Q: How can an antibody grip a site where small hydrophobic side chains lie among charged ones and exposed backbone? The target is a bacterial RNA-binding S4 domain-containing protein.

Target sequence: MTDFTRDSTNDVHHAGVQAEREKAVTAREVVLEKQPVELYKVLKFEAMVHSGGMAKHVIEAGEVLVNGEVETRKRRKMVAGDSIAFNGECIRLVAKAD

Starting antibody Fv: VH: EVQLVQSGAEVKEPGSSVKVSCKASGGTFRKFVISWVRQAPGQGLEWMGVIVLKVGTTNYAQKFQGRVTITADESTTTVYMELSSLRSDDTALYYCARRPIRDEDSDHEPSGFDPWGQGTLVTVSS VL: AIRMTQSPSSLSASVGDRVTITCRASQSVFNLLNWYQQKPGKAPKVLIYGASSLQSGVPSRFSGSGSGTDFTLTISRLQPEDFATYYCQQLMQPPYSFGGGTKVEIK

Co-folded model of the target and the binder:
Amino acid sequence: MTDFTRDSTNDVHHAGVQAEREKAVTAREVVLEKQPVELYKVLKFEAMVHSGGMAKHVIEAGEVLVNGEVETRKRRKMVAGDSIAFNGECIRLVAKAD
Amino acid sequence: EVQLVQSGAEVKEPGSSVKVSCKASGGTFRKFVISWVRQAPGQGLEWMGVIVLKVGTTNYAQKFQGRVTITADESTTTVYMELSSLRSDDTALYYCARRPIRDEDSDHEPSGFDPWGQGTLVTVSS
Amino acid sequence: AIRMTQSPSSLSASVGDRVTITCRASQSVFNLLNWYQQKPGKAPKVLIYGASSLQSGVPSRFSGSGSGTDFTLTISRLQPEDFATYYCQQLMQPPYSFGGGTKVEIK
């Protein structure tokens, strides 16, 4: 890749001490206790935003990806198997095991 | 059928700027997400940035932050990419590429960048 | 940013061969990975989206598999028109980085 978009090494960096800085990407699974659930509520419940109003705003602004695509429907019904990416976080929704 | 037609090749001096156009035809312009991707001679593909046309929101690769500006004109269904402070390693073939947006209409094509423009060669001399 | 590593960088194969190309992400991208084909002098075109979903109009000899960090593009019966360079791309978050490419040459 290019020198800026590189992340060409082991990408675990300590804050403030590296010559290069990169945004940490966190990826985690979230168990849905019930489905479907609306997209903006997932952002709120998972603390990816500070409020439901902020969730609706960032979705409408095109800052949220669902399954790798820009999603602007704030009330999109989310189910197990869906992935959400926003602001350096990505979550995969999984069904409750029971 | 959606098509993307780009402006012609350009030869530029170091330190100058280039503005490449990408005119869309077919489909519904506001439903597009347009990315810019470049390819230096003999090299791979490098993602530069994106505009979400429904709302005008942009996102740029950090390498290009401060040098790239992506804009759109809905009345001419044209997207522009401007790259400033050019240097010799900016010599590349510049592509625009489309993806549909997911919105309330739910009328959208399958995922993936399709179509791509034909590419615009930008040569930065010396 | 997420680094995408493709292997091999090039290969030669005969018509009818099964060809396998791999792509590795520096961190999990779940299934948010596309495959593209690029022929000399042409723009890339999408083959596979979502790691394993075949794009409309793409021949069924192309398939994708994998999730997380390790992904594979397979051409089950290589055809003369498959001479091209293939790229993976992650779509988890910007910058939506590409792999370095795999050039497939037909013997």
């Amino acid at each position: 890749m290019t020198d800026f978009t590189r992340d060409s090494t082991n990408d675990v960096h300590h804050a403030g001490v590296q010559a290069e800085r990169e945004k940490a990407v966190t990826a985690r699974e979230v168990v849905l206790e019930k489905q479907p659930v609306e997209l903006y509520k997932v952002l709120k419940f998972e603390a990816m935003v500070h409020s439901g109003g902020m969730a609706k705003h960032v979705i409408e602004a095109g800052e949220v990806l669902v399954n790798g695509e820009v999603e602007t429907r704030k009330r999109r019904k989310m189910v197990a198997g869906d992935s959400i990416a926003f602001n350096g976080e990505c979550i995969r929704l999984v069904a409750k095991a029971d | 059928e959606v098509q993307l037609v780009q402006s012609g090749a350009e030869v530029k001096e170091p330190g100058s700027s280039v503005k490449v156009s990408c005119k869309a035809s077919g489909g519904t312009f506001r439903k597009f997400v347009i990315s810019w991707v470049r390819q230096a001679p003999g090299q791979g593909l490098e993602w530069m940035g994106v505009i979400v046309l429904k709302v005008g929101t942009t996102n740029y690769a950090q390498k290009f932050q401060g040098r790239v500006t992506i804009t759109a004109d809905e009345s001419t269904t044209t997207v522009y990419m401007e790259l400033s402070s050019l240097r010799s390693d900016d010599t590349a073939l510049y592509y625009c590429a489309r993806r549909p947006i997911r919105d309330e209409d739910s009328d959208h094509e399958p995922s993936g960048f399709d179509p791509w423009g034909q590419g615009t060669l930008v040569t930065v001399s010396s | 940013a997420i680094r995408m590593t493709q292997s091999p960088s090039s290969l030669s194969a005969s018509v009818g061969d099964r060809v396998t190309i791999t792509c590795r992400a520096s961190q999990s991208v779940f299934n948010l990975l596309n495959w593209y084909q690029q022929k000399p002098g042409k723009a890339p075109k999408v083959l596979i989206y979502g790691a394993s979903s075949l794009q409309s109009g793409v021949p069924s000899r192309f398939s994708g598999s994998g999730s997380g960090t390790d992904f594979t593009l397979t051409i089950s019966r290589l055809q003369p028109e498959d001479f091209a360079t293939y790229y993976c791309q992650q779509l988890m978050q910007p910058p939506y980085s590409f792999g370095g490419g795999t050039k497939v040459e037909i013997k």

A: It has to cover the nonpolar patches while giving partners to the polar groups it shields from water. All structures and outcomes here are computed predictions assessed at the interface, not measurements. Numbering runs sequentially along each chain, not by an antibody scheme.

Q: The starting design is the incumbent, the best so far. What happens with heavy-chain Arg99→Ser and light-chain Leu32→Val?

A: Arg99 forms a salt bridge with target Glu69 and a hydrogen bond to the Gly68 backbone, while Leu32 rests on target Asn67. Predicted affinity decreases, and no reliable binding arrangement emerges. The shorter side chains may fail to reach their partners.

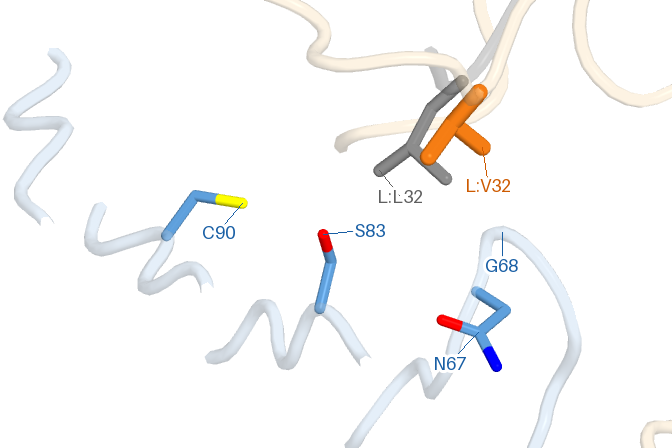
Light-chain Leu32→Val is overlaid on the earlier pose, with the old side chain gray, the new one orange, and target residues including Asn67 and Gly68 blue. Here and below, any dashes link polar atoms that lie close in one sampled model; the description keeps to bonds found in a majority of the models.

Q: What about heavy-chain Ile101→Leu with light-chain Leu91→Thr?

A: Ile101 lies against target Val70 and Thr72, and Leu91 only grazes target Leu65 and Gly68. The modelled interface improves, making this the incumbent. Leu101 keeps the same partners, and Thr91 just brushes Gly68. The antibody shifts, and light-chain Gln27 gains a hydrogen bond to the target's Val25 backbone. That repositioning may explain the gain, though neither replacement can be credited alone.

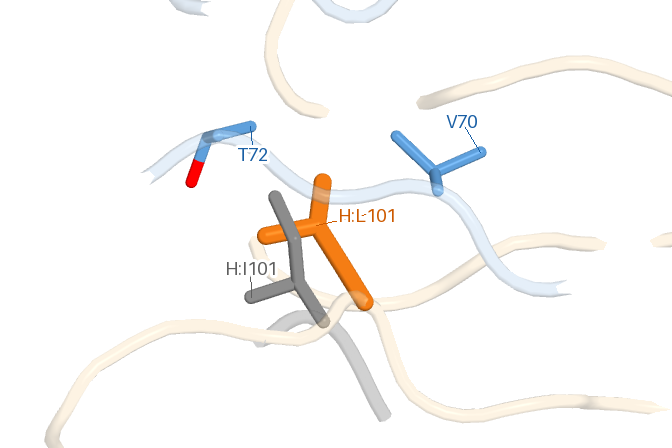
Heavy-chain Ile101→Leu is shown beside target Val70 and Thr72.

Q: From there, how do heavy-chain Val33→Asn and light-chain Phe30→Leu fare?

A: Val33 touches target Val70, while Phe30 covers a patch on the target's strands: Ala27, Ser83, Cys90, Ile91 and Arg92. The calculation strongly disfavors the pair and leaves its placement uncertain. Asparagine puts polarity at a hydrophobic contact, and leucine probably covers less surface than the ring.

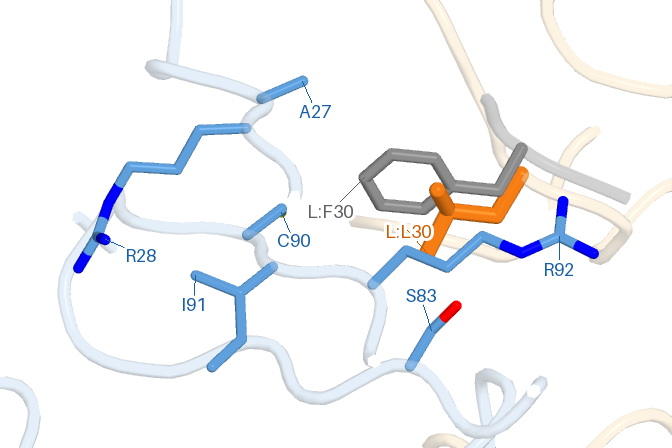
Light-chain Phe30→Leu is overlaid on the earlier pose near target Ala27, Cys90 and Arg92.

Q: And heavy-chain Asn59→Tyr with light-chain Phe30→Tyr?

A: Asn59 has no consistent target partner, whereas Phe30 sits on that strand patch. The variant is much less likely to bind, by the model, and its contacts cannot be trusted. An added hydroxyl may fit the patch poorly, but new bulk at heavy-chain 59 could also interfere.

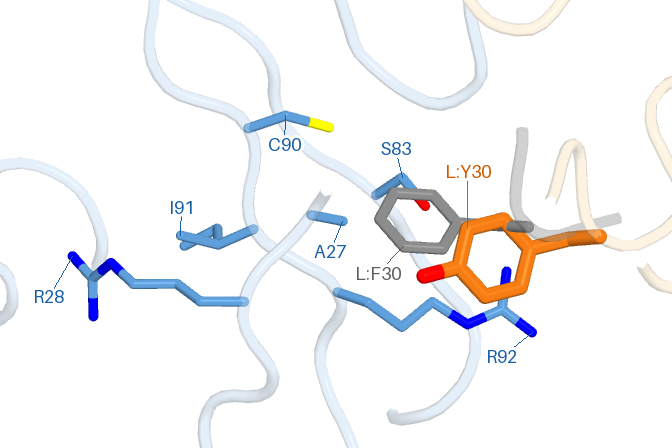
Light-chain Phe30→Tyr appears with target Ala27, Ser83, Cys90 and Arg92.

Q: What comes of heavy-chain Leu101→Phe and light-chain Phe30→Pro?

A: Leu101 meets target Val70 and Thr72, and Phe30 spans the patch around target Cys90. Predicted affinity falls sharply, with no dependable pose. Phenylalanine may crowd the heavy-chain contact, while proline removes an aromatic face and could bend the light-chain loop.

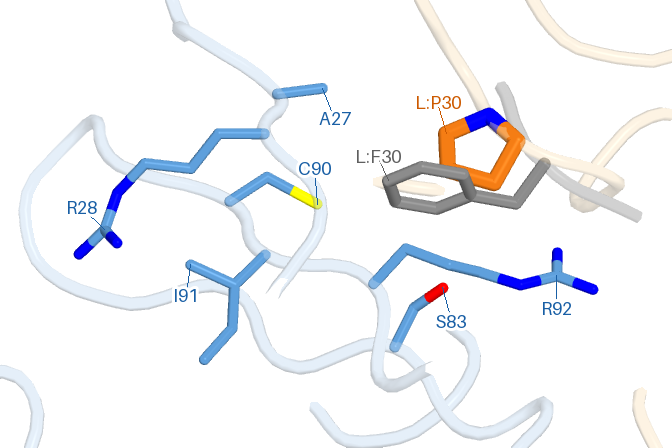
Light-chain Phe30→Pro is shown with target Ala27, Cys90, Ile91 and Arg92.

Q: How about Val33→Asp and Arg99→Asn, both heavy-chain replacements?

A: The original residues hold adjoining target positions, with Val33 on Val70 and Arg99 on Gly68 and Glu69. This trial is heavily disfavored, and the calculation settles on no clear arrangement. Adding a negative charge and removing a positive one plausibly suits the neighborhood of Glu69 poorly.

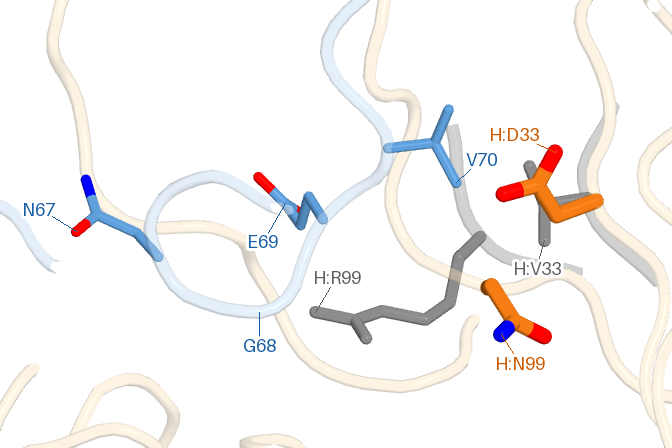
Heavy-chain Val33→Asp and Arg99→Asn are overlaid on the earlier pose beside target Gly68, Glu69 and Val70.

Q: What do heavy-chain Leu101→Arg and Ser111→Pro do?

A: Leu101 contacts target Val70 and Thr72, and Ser111 hydrogen-bonds to target Glu69. The modelled interface deteriorates greatly, leaving the geometry unresolved. Arginine brings charge to a largely nonpolar contact and proline lacks serine's hydroxyl, so either could be responsible.

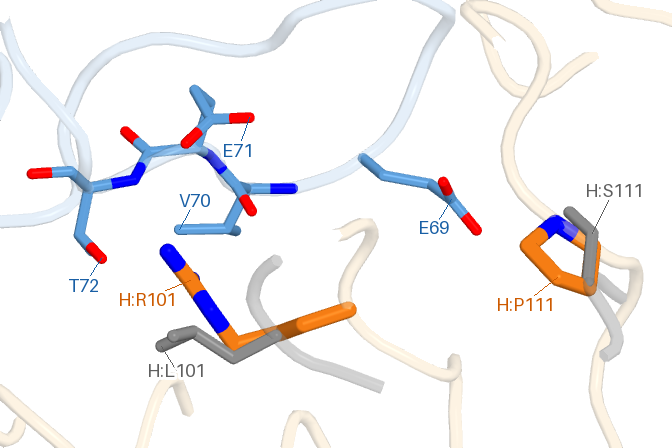
Heavy-chain Leu101→Arg and Ser111→Pro are overlaid on the earlier pose near target Glu69, Val70 and Thr72.

Q: Suppose light-chain Gln27→Pro accompanies light-chain Phe30→Tyr?

A: Gln27 bonds to the target's Val25 backbone, and Phe30 lies over the strand patch. Binding becomes far less likely, by the model, and no credible pose appears. Proline cannot donate glutamine's hydrogen bond. Tyrosine has now fared poorly with different companions, which casts suspicion on it without isolating it.

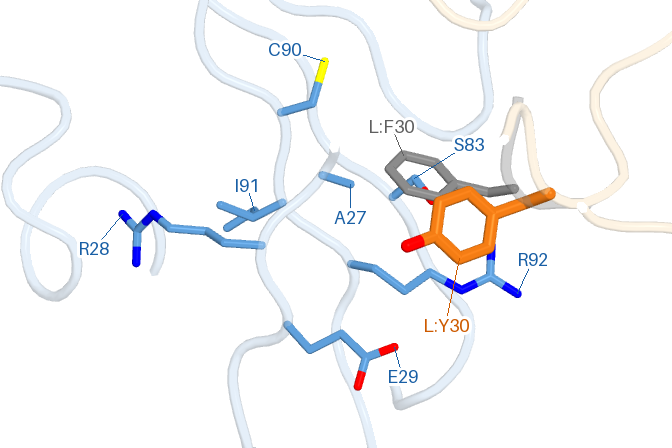
Light-chain Phe30→Tyr is drawn with target Ala27, Arg28, Glu29 and Cys90.

Q: And heavy-chain Val55→Ser with light-chain Phe30→Leu?

A: Val55 leans on Ala61 in a target helix, and Phe30 on target Ala27, Cys90 and their neighbors. Predicted affinity drops steeply, and the antibody's position is uncertain. Both replacements reduce nonpolar surface, which may loosen separate parts of the interface at once.

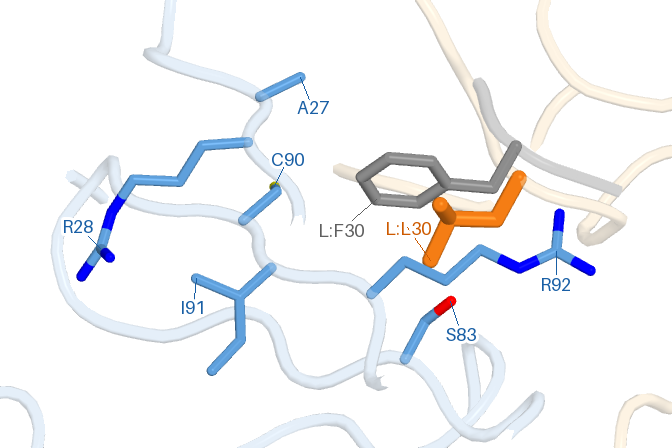
Light-chain Phe30→Leu is overlaid on the earlier pose by target Ala27, Ser83 and Ile91.

Q: What follows from heavy-chain Arg102→Tyr and light-chain Tyr96→Gln?

A: Arg102 lies along target Glu69 and Glu71, forming a salt bridge with Glu69, while its backbone hydrogen-bonds to target Val70 and Thr72. Tyr96 touches target Leu65. The calculation strongly favors this pair, which becomes the incumbent.

Tyr102 keeps the packing and backbone bonds without the salt bridge, and Gln96 bonds to the target's Gly68 backbone. As the pose shifts, heavy-chain Lys54 bonds to target Thr72, heavy-chain Pro100 meets target Glu69, and light-chain Pro94 settles on Leu65. Heavy-chain Leu101 leaves Thr72, and heavy-chain Asp107 loses a salt bridge with target Arg73. The new bonds and packing seem to outweigh the losses.

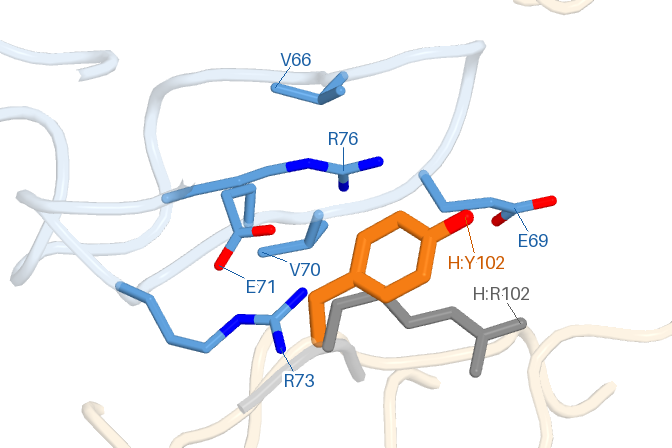
Heavy-chain Arg102→Tyr is shown among target Glu69, Val70, Glu71 and Arg73.

Q: On that background, what about light-chain Phe30→Asp and Leu32→Lys?

A: Phe30 still covers the strand patch, and Leu32 touches target Asn67. The model finds binding much less likely and offers no reliable placement. Both replacements put charges where hydrophobic groups sat, and stripping water from them is probably costly.

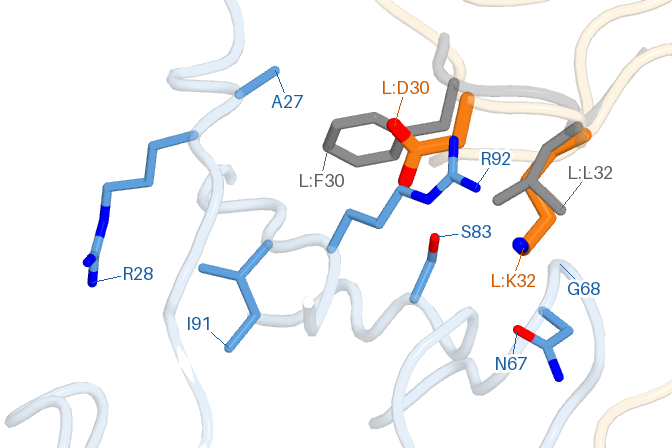
Light-chain Phe30→Asp and Leu32→Lys are overlaid on the earlier pose near target Ala27, Asn67 and Arg92.

Q: How do heavy-chain Val55→Leu and light-chain Pro94→Ile compare with the incumbent?

A: Val55 contacts target Ala61, and Pro94 contacts target Leu65. There is a large decrease in predicted affinity, with no trustworthy new contacts to explain it. Both replacements remain nonpolar, so extra bulk or the loss of proline's rigidity may matter.

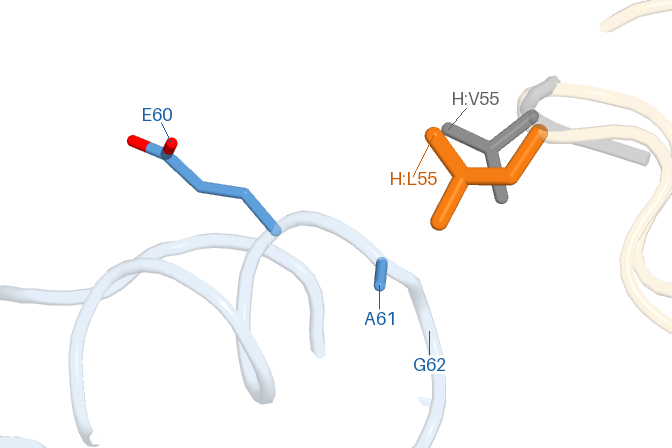
Heavy-chain Val55→Leu is overlaid on the earlier pose beside target Glu60, Ala61 and Gly62.

Q: What happens with heavy-chain Tyr102→Arg and light-chain Gln93→Thr?

A: Tyr102 rests on target Glu69 and Glu71, with backbone bonds to Val70 and Thr72. Gln93 touches target Val25 and Cys90. The modelled interface improves greatly, and this variant takes over as incumbent.

Both new residues keep those contacts, though Arg102 does not recover its salt bridge. Heavy-chain Asp107 again pairs with target Arg73, and the light-chain Ala1 backbone bonds to target Glu22. These contacts elsewhere may account for the gain. With arginine restored, the net advance over the second trial's design rests on light-chain Gln96 and Thr93 together.

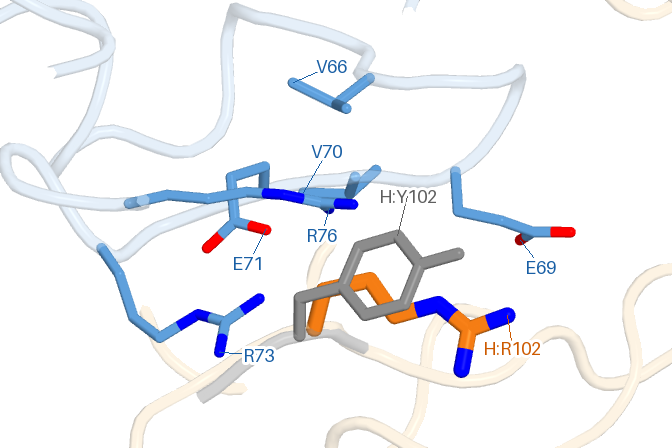
Heavy-chain Tyr102→Arg appears with target Glu69, Val70, Glu71 and Arg73.

Q: And heavy-chain Val33→His with heavy-chain Leu101→Ile?

A: Val33 and Leu101 both press on target Val70. The pair is strongly disfavored by the calculation. His33 still reaches Val70, but Ile101 has no lasting contact, and heavy-chain Arg102 loses its packing on target Glu71 and its backbone bonds to Thr72. Isoleucine made contact in the starting design, so the larger histidine or the changed surroundings may be displacing the loop.

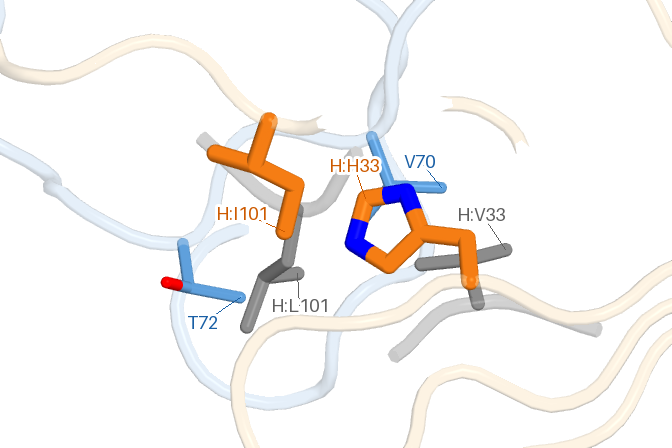
Heavy-chain Val33→His and Leu101→Ile are shown beside target Val70 and Thr72.

Q: What is the effect of heavy-chain Arg99→Met and Asp103→Thr?

A: Arg99 bonds to the target's Gly68 backbone and pairs with Glu69, while Asp103 only skims target Thr72 and Arg73. Predicted affinity is essentially unchanged, so the incumbent stays. Met99 merely brushes Gly68, as Thr103 does Arg73. Heavy-chain Arg102 loses its backbone pairing with target Val70 and Thr72 and its contact with Glu71. The contacts do not explain why so much loss is tolerated, but Arg99's charge appears dispensable here.

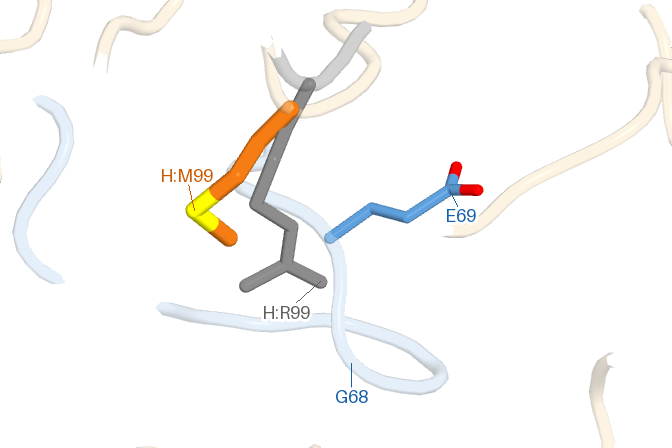
Heavy-chain Arg99→Met is drawn next to target Gly68 and Glu69.

Q: How about heavy-chain Arg102→Pro with light-chain Leu32→Trp?

A: Arg102 runs along target Glu69 through Thr72, and Leu32 sits against target Asn67. The modelled interface deteriorates severely. Trp32 keeps Asn67 and adds packing and a hydrogen bond with target Ser83, but Pro102 makes only glancing contacts. In the shifted pose, heavy-chain Pro100 and Asp107 lose target Glu69 and Arg73, respectively, although heavy-chain Arg99 and Asp103 gain contacts with them. Proline has no backbone NH to donate, which likely disrupts the loop's pairing with the target.

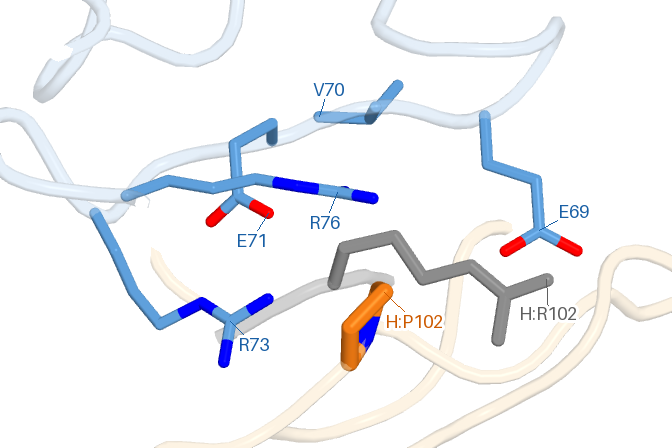
Heavy-chain Arg102→Pro is shown with target Glu69, Val70, Glu71 and Arg73.

Q: Which design is best overall?

A: It is the incumbent from the thirteenth trial, carrying heavy-chain Ile101→Leu and light-chain Leu91→Thr, Gln93→Thr and Tyr96→Gln. The calculation favors it far above the start, and its interface is confidently predicted.

Its sequence: VH: EVQLVQSGAEVKEPGSSVKVSCKASGGTFRKFVISWVRQAPGQGLEWMGVIVLKVGTTNYAQKFQGRVTITADESTTTVYMELSSLRSDDTALYYCARRPLRDEDSDHEPSGFDPWGQGTLVTVSS VL: AIRMTQSPSSLSASVGDRVTITCRASQSVFNLLNWYQQKPGKAPKVLIYGASSLQSGVPSRFSGSGSGTDFTLTISRLQPEDFATYYCQQTMTPPQSFGGGTKVEIK

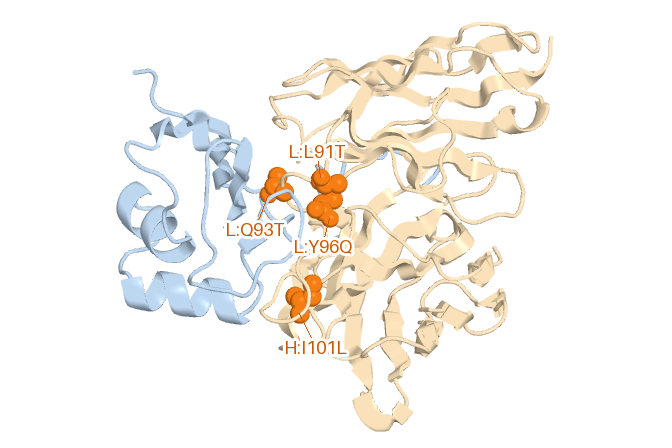
The whole final complex shows the target in pale blue and the antibody in pale orange, with side chains that differ from the start as orange spheres.

Q: What does this target want from a binder?

A: On the heavy-chain side, the predictions favor modest hydrophobic side chains: Val33, Val52 and Leu101 around target Val70, and Val55 on target Ala61. They favor a residue at heavy-chain 102 whose backbone can pair with target Val70 and Thr72, as both arginine and tyrosine do. Heavy-chain Arg99 and Ser111 partner target Glu69, and Asp107 partners target Arg73, although methionine at 99 is tolerated in one combination.

On the light-chain side, they favor Phe30 across the target's strands, Leu32 on target Asn67, Thr93 against target Val25 and Cys90, Pro94 on target Leu65, and a hydrogen-bond donor, Gln96, for the target's Gly68 backbone.

They argue against replacing light-chain Phe30, adding charge or bulk at the small hydrophobic contacts, and putting proline where a hydrogen bond is needed. Because the replacements come in pairs, each single-position preference remains an inference.